The target is a DUF1508 domain-containing protein from Neisseriaceae.

Target sequence: MSGKFEISASSNGKFLFNLKARNGQVILTSQLFDSLHHAVEAAQALQQDNKLADRIHRKVSTAGEPYFSIHGDGDKVIARSQMYSSNTAMEKGIDSVLEHAPQALLVDTTAE

Starting nanobody, numbered sequentially along the chain: EVQLVESGGGLVQAGGSLRLSCVASGIGSNVNFMAWYRQPPGNERDWVATILSSIPVYADSVKGRFTVSRDNAKNTLYLQMNSLEPEDTATYYCWDLRRNIWGQGTLVTVSS

Predicted structure:
Amino acid sequence: MSGKFEISASSNGKFLFNLKARNGQVILTSQLFDSLHHAVEAAQALQQDNKLADRIHRKVSTAGEPYFSIHGDGDKVIARSQMYSSNTAMEKGIDSVLEHAPQALLVDTTAE
Amino acid sequence: EVQLVESGGGLVQAGGSLRLSCVASGIGSNVNFMAWYRQPPGNERDWVATILSSIPVYADSVKGRFTVSRDNAKNTLYLQMNSLEPEDTATYYCWDLRRNIWGQGTLVTVSS
């Protein structure tokens, strides 16, 4: 079973994607996009990027928690991870993104 | 329930063309939010293209060669594949983004 790029609508009429691992854990959450098309395009760009690892930036929150973000053109943040309890856990999360993104299925949950 | 059936695959020489079809059937079926994936022999499934209502998005490896379209009256999604290369050899699947269902697949073999 592959992971999923799950597209959702936000309450303010914008769109985002979550990359979910095979077990359903959310491992990336995107920025908000103004259209469904842009959210899908961004997810598919991550999926086909053969240098995705080069776009990962390791960070520390103001509370001291490790996390990472994915940067696009112009060093713009496209998506970011959850906060992790340790650098080791964060590195496993990075590995999970690199494993799941290329094979993930696109799922549109914006309509019932 | 909704079912998807692909057809149109076959053996073709490099440089040739094929048109694949994916017919949706069942009460409430449509082809509005669809994708094509392919699985090369012995490899993992790769994303090919996605169409959201009328807006297509393509993988870089197929841009300019493949075109997604649909005929809503026939509940059919199409993949027009031109300038085929041996690397395009794969089983092609249609995927419904909202119903999370696959077709059975249609084999395309491109010989050099």

All structures and binding effects described here are computed rather than measured, and may be mistaken.

## Design 1: Val57→Phe

The substitution Val57→Phe, in the binder's CDR2, is predicted to boost binding greatly. Valine touches only Glu41 on the target helix, whereas phenylalanine also reaches His37, one turn away. Covering more of the helix probably outweighs the loss of packing between binder Leu97 and target Asp108. This design becomes the parent.

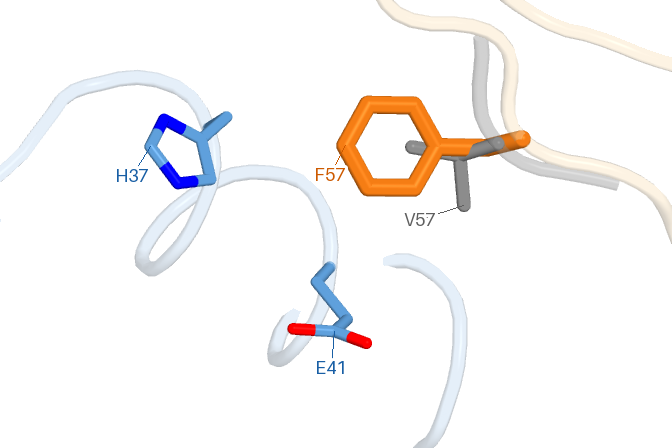
Val57→Phe beside target His37 and Glu41, with the old side chain gray, the new one orange and target residues blue. Throughout, dashed lines are the polar contacts of just the one model drawn; the text goes by what most predictions agree on, which may be fewer bonds.

## Design 2: Leu97→Ile

With Leu97→Ile in CDR3, predicted affinity falls sharply. Leucine rests against Leu106 on a target strand, and its backbone hydrogen-bonds to that of target Asp108. The variant has no reliable modelled pose. Branching next to the backbone may disturb this pairing in the present parent, which is retained.

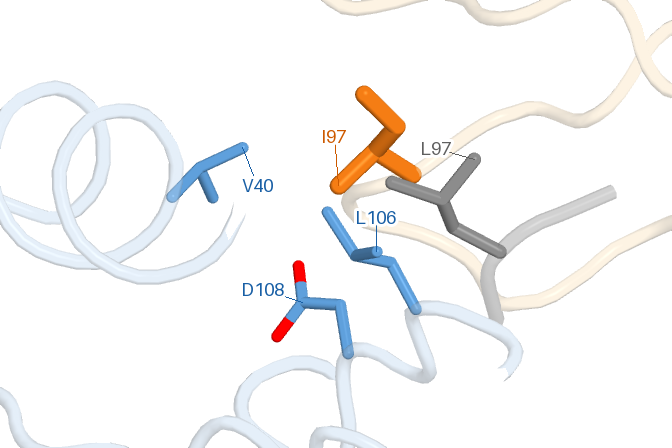
Leu97→Ile with target Val40, Leu106 and Asp108.

## Design 3: Arg98→Val

Computed binding goes down steeply with Arg98→Val in CDR3. Arginine contacts target Asp108 and Ala111 and forms a salt bridge with the aspartate. Short, uncharged valine cannot make that bridge, which may be why the variant cannot be placed with confidence. Arg98 stays.

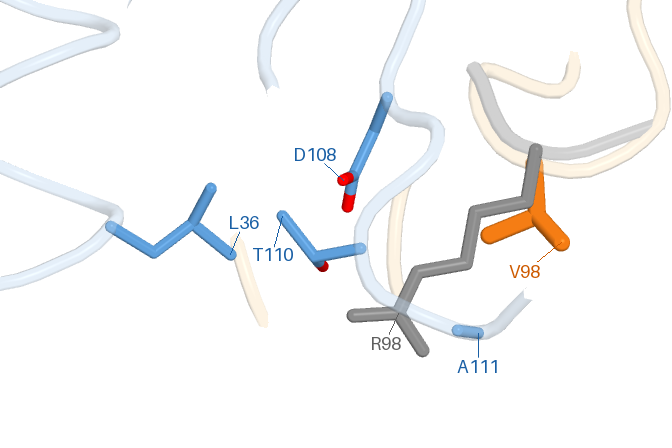
Arg98→Val laid onto the parent's pose, with target Asp108, Thr110 and Ala111.

## Design 4: Phe57→Trp

Phe57→Trp underperforms the parent in silico and is dropped. Tryptophan keeps the contacts with target His37 and Glu41 and adds Val40. Elsewhere, binder Trp47 gains target Gln48, while binder Phe33 loses target Leu36. The larger ring may shift how the binder sits on the helix.

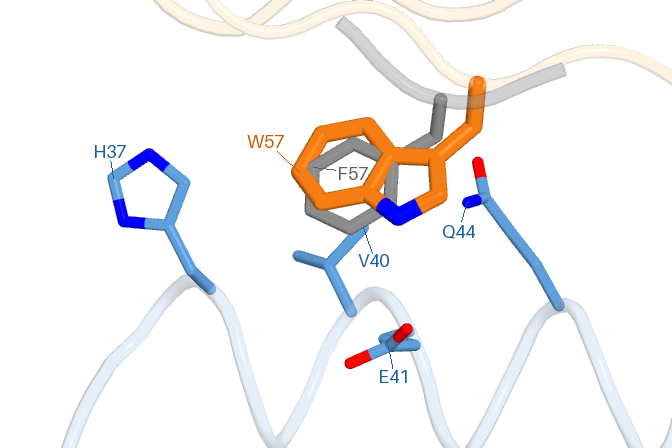
Phe57→Trp with target His37, Val40, Glu41 and Gln44.

## Design 5: Ile55→Ser

Ile55→Ser, in CDR2, is predicted to diminish binding severely. Isoleucine lies against target His37, and with serine no dependable pose emerges. A small hydroxyl side chain probably offers too little nonpolar surface to cover the histidine ring. The parent keeps Ile55.

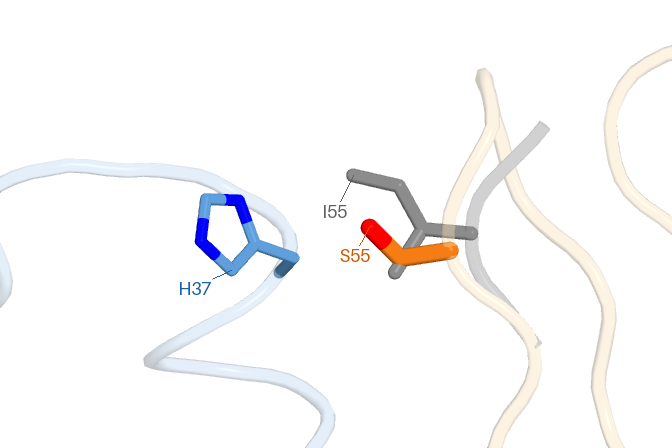
Ile55→Ser laid onto the parent's pose, with target His37.

## Design 6: Leu97→Tyr

Leu97→Tyr ranks far lower than the parent. Leucine fits against target Leu106, but the tyrosine variant's placement is uncertain. A long, rigid ring may be hard to accommodate beside the backbone hydrogen bond to target Asp108. The substitution is discarded.

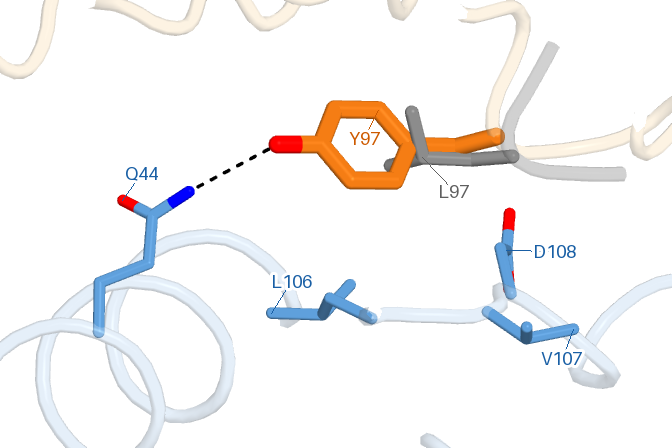
Leu97→Tyr with target Gln44, Leu106, Val107 and Asp108.

## Design 7: Leu97→Phe

Predicted affinity falls a long way with Leu97→Phe, and the parent stands. Leucine's contacts with target Leu106 and Asp108 again give way to an uncertain pose. Because phenylalanine lacks tyrosine's hydroxyl, the ring itself is the likelier difficulty.

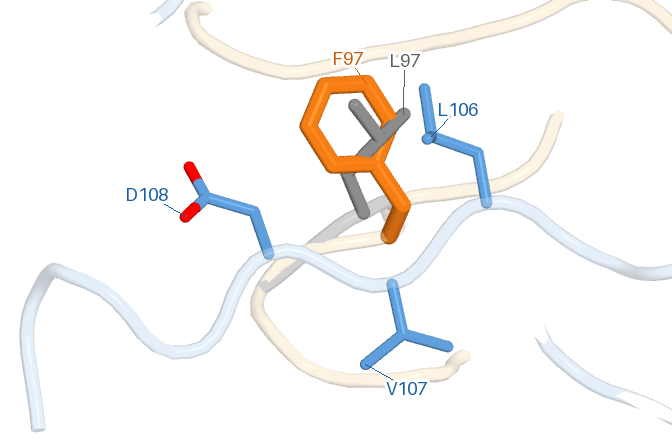
Leu97→Phe laid onto the parent's pose, with target Leu106, Val107 and Asp108.

## Design 8: Leu97→Val/Arg98→Asn

The pair Leu97→Val/Arg98→Asn underperforms badly in silico and is not kept. Valine offers target Leu106 a shorter side chain, and neutral asparagine cannot replace the salt bridge to target Asp108. No trustworthy pose results, and the loss cannot be assigned to either substitution alone.

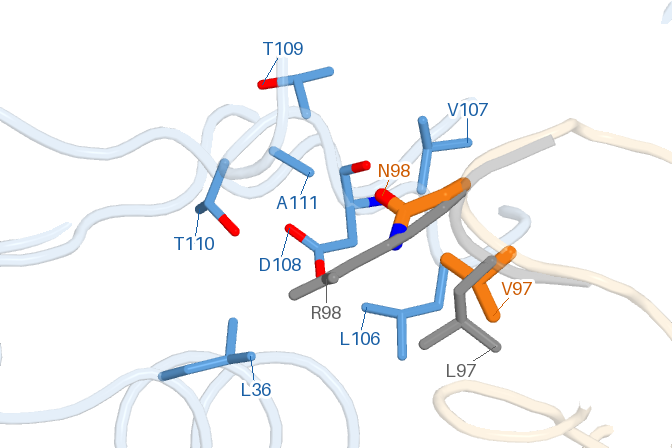
Leu97→Val/Arg98→Asn laid onto the parent's pose, with target Leu36 and Leu106 through Ala111.

## Design 9: Asn100→Val

Computed binding goes up with Asn100→Val in CDR3. Both side chains touch target Val107, so the partner is unchanged but the chemistry differs. A nonpolar group probably suits that valine better than an amide, which is costly to withdraw from water. The new parent carries Phe57 and Val100.

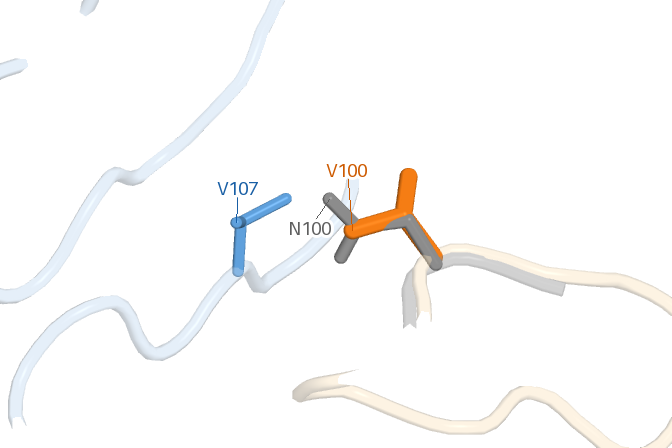
Asn100→Val with target Val107.

## Design 10: Arg98→His

Arg98→His is predicted to diminish binding greatly. Histidine still touches target Ala111 but loses both the packing and the salt bridge with Asp108. Binder Trp47 gains target Gln48, while binder Glu44, Leu52 and Val100 lose target Gln103, His37 and Val107, respectively. Together with Design 3, this suggests a need for arginine's reach and charge, and Arg98 remains.

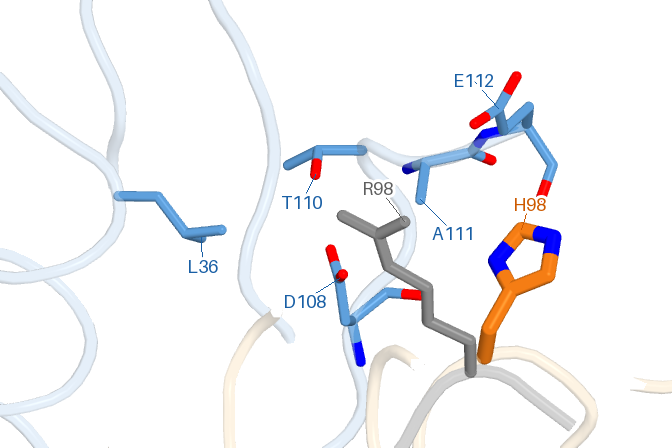
Arg98→His with target Asp108, Thr110 and Ala111.

## Design 11: Leu97→Phe with Val100

On the parent carrying Val100, Leu97→Phe ranks far lower and is set aside. This time a pose is defined. Phenylalanine preserves the contact with target Leu106 and the backbone bond to Asp108, and adds packing against that aspartate, while binder Trp47 gains target Gln48. These contacts do not explain the loss.

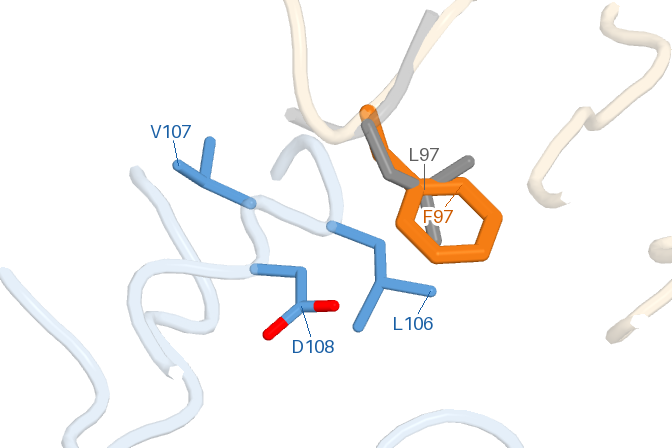
Leu97→Phe with target Leu106, Val107 and Asp108.

## Design 12: Pro56→Leu/Leu97→Ile

With Pro56→Leu/Leu97→Ile, predicted affinity rises, and both substitutions pass into the parent. Position 56, in CDR2, makes no consistent target contact with either side chain, although removing proline could relax the loop. Ile97 retains leucine's contact with target Leu106 and backbone bond to Asp108, and now also presses against Asp108. Neither substitution can be credited alone. The contrast with Design 2 suggests that isoleucine's effect depends on the rest of the binder.

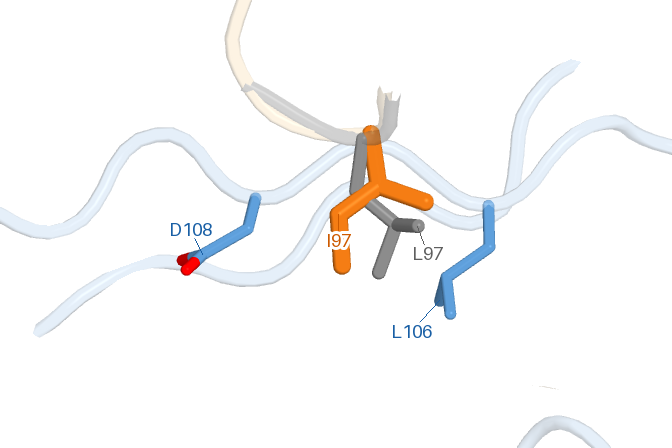
Leu97→Ile with target Leu106 and Asp108.

## Design 13: Phe33→Leu

Phe33→Leu, in CDR1, sends computed binding sharply down. Phenylalanine only grazes target Leu36, whereas leucine meets Val40 in a rearranged interface. Binder Tyr37 and Trp47 gain hydrogen bonds to target Ala104 and Gln103, respectively, and binder Glu44 trades target Gln103 for a salt bridge with Arg22. Meanwhile, binder Trp47 and Ile55 lose their packing against target Gln44 and His37. Phe33 may help maintain the binding orientation, and it stays.

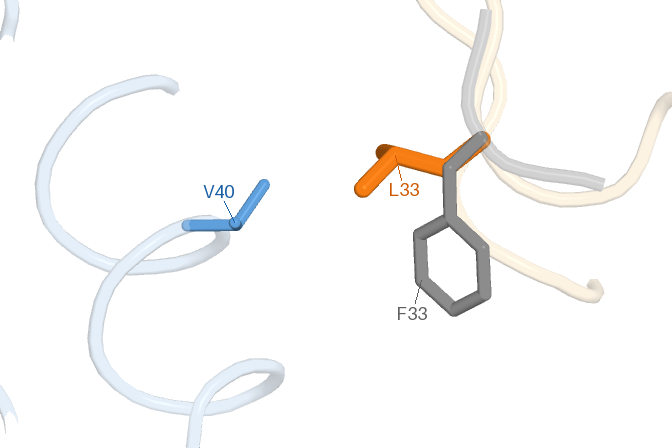
Phe33→Leu with target Val40, the parent laid onto the new pose.

## Design 14: Val100→Asn

The reversion Val100→Asn ranks far lower than the parent, so valine is retained. A polar amide replaces the nonpolar partner of target Val107, and no convincing pose remains. As in Design 2, Ile97 is combined with Asn100, and Leu56 does not rescue the pose. Val100 may therefore be what makes Ile97 tolerable.

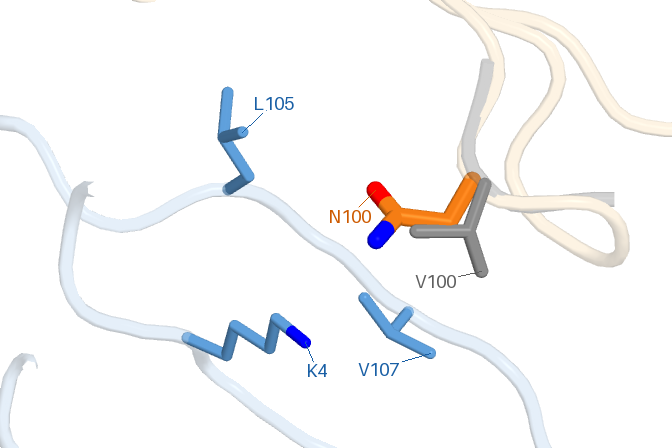
Val100→Asn laid onto the parent's pose, with target Lys4, Leu105 and Val107.

## Design 15: Trp95→Met

Predicted affinity falls with Trp95→Met in CDR3. Tryptophan covers target Leu105 and hydrogen-bonds to the backbone of Leu106, whereas methionine merely brushes Leu106 and Val107. Losing both the broad ring and its NH donor is the likely cause. The parent is unchanged.

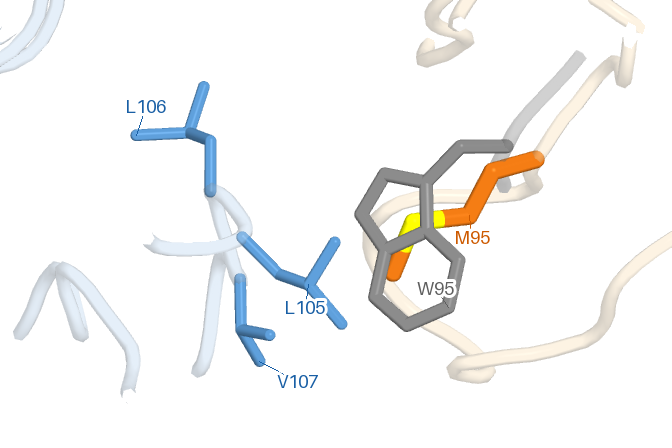
Trp95→Met with target Leu105, Leu106 and Val107.

## Design 16: Ile97→Val

Ile97→Val leaves computed binding about level. Valine keeps the contact with target Leu106 and the backbone bond to Asp108, but no longer packs against the aspartate. That extra packing thus seems to contribute little. Without a clear gain, the parent keeps isoleucine.

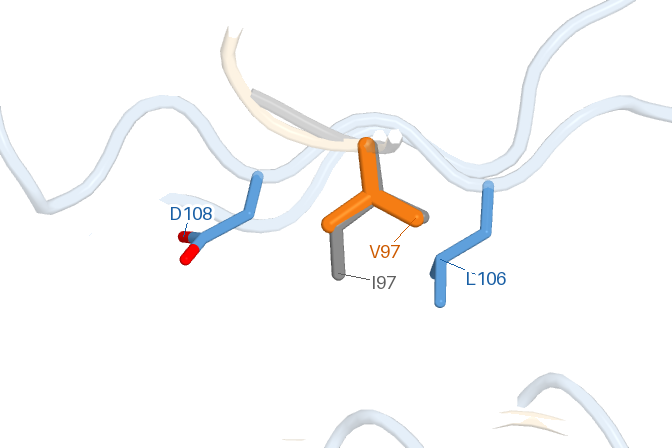
Ile97→Val with target Leu106 and Asp108.

## Design 17: Leu52→Ala/Phe57→Trp

The CDR2 pair Leu52→Ala/Phe57→Trp underperforms in silico and is not adopted. Leucine lies against target His37 and Val40, while alanine scarcely reaches His37. Tryptophan adds target Gln44 to phenylalanine's contacts with His37, Val40 and Glu41. Trimming a neighbor apparently does not make the larger ring useful, although the two effects are not separated here.

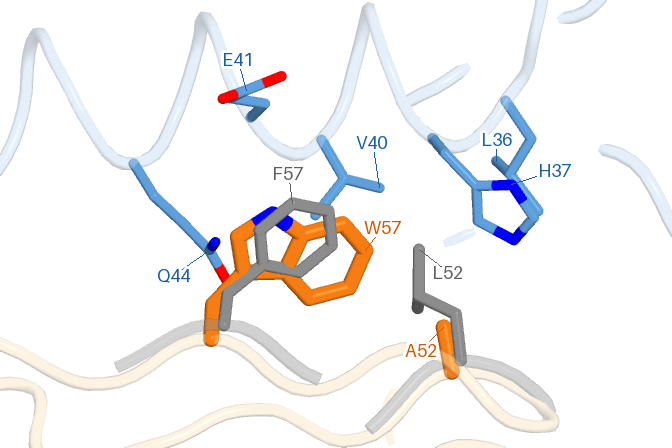
Leu52→Ala/Phe57→Trp with target His37, Val40, Glu41 and Gln44.

## What the target wants

The best design overall is Design 12, which carries Pro56→Leu/Val57→Phe/Leu97→Ile/Asn100→Val. It ranks far higher than the starting nanobody, and its interface is predicted with confidence.

Final sequence: EVQLVESGGGLVQAGGSLRLSCVASGIGSNVNFMAWYRQPPGNERDWVATILSSILFYADSVKGRFTVSRDNAKNTLYLQMNSLEPEDTATYYCWDIRRVIWGQGTLVTVSS

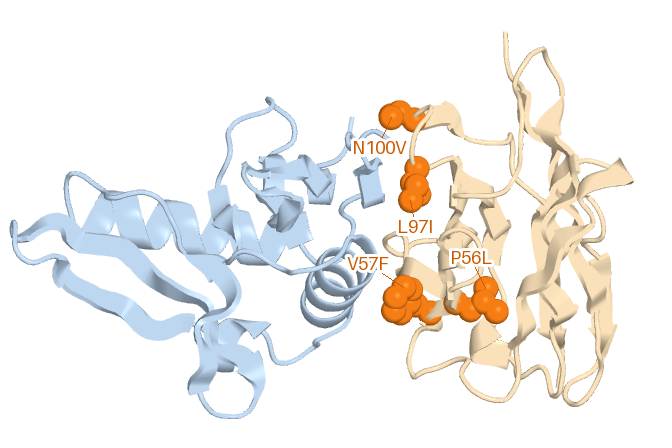
The final complex, with the target pale blue, the binder pale orange and side chains that differ from the start as orange spheres.

The predictions favor a binder that engages both a helix and a strand of the target. Over His37, Val40 and Glu41 on the helix, they favor nonpolar cover from binder Leu52, Ile55 and Phe57, with phenylalanine preferred to both valine and tryptophan. Further along, binder Trp47 and Thr50 hydrogen-bond to target Gln44, though neither position is varied here.

Along the strand, the predictions favor Trp95 for packing against target Leu105 and bonding to the Leu106 backbone, Arg98 for the salt bridge to target Asp108, and nonpolar Val100 against target Val107. Binder position 97 suits an aliphatic side chain that touches target Leu106 while its backbone pairs with Asp108. Isoleucine and valine serve about equally once the binder has Leu56 and Val100. The untested framework residues Tyr37, Arg45 and Trp102 complete the cover of target Leu105.

The predictions disfavor aromatic rings at binder position 97, loss of arginine at 98, small polar residues at 55 or 100, and methionine at 95. They also disfavor leucine in place of Phe33, even though that ring makes little direct contact with the target.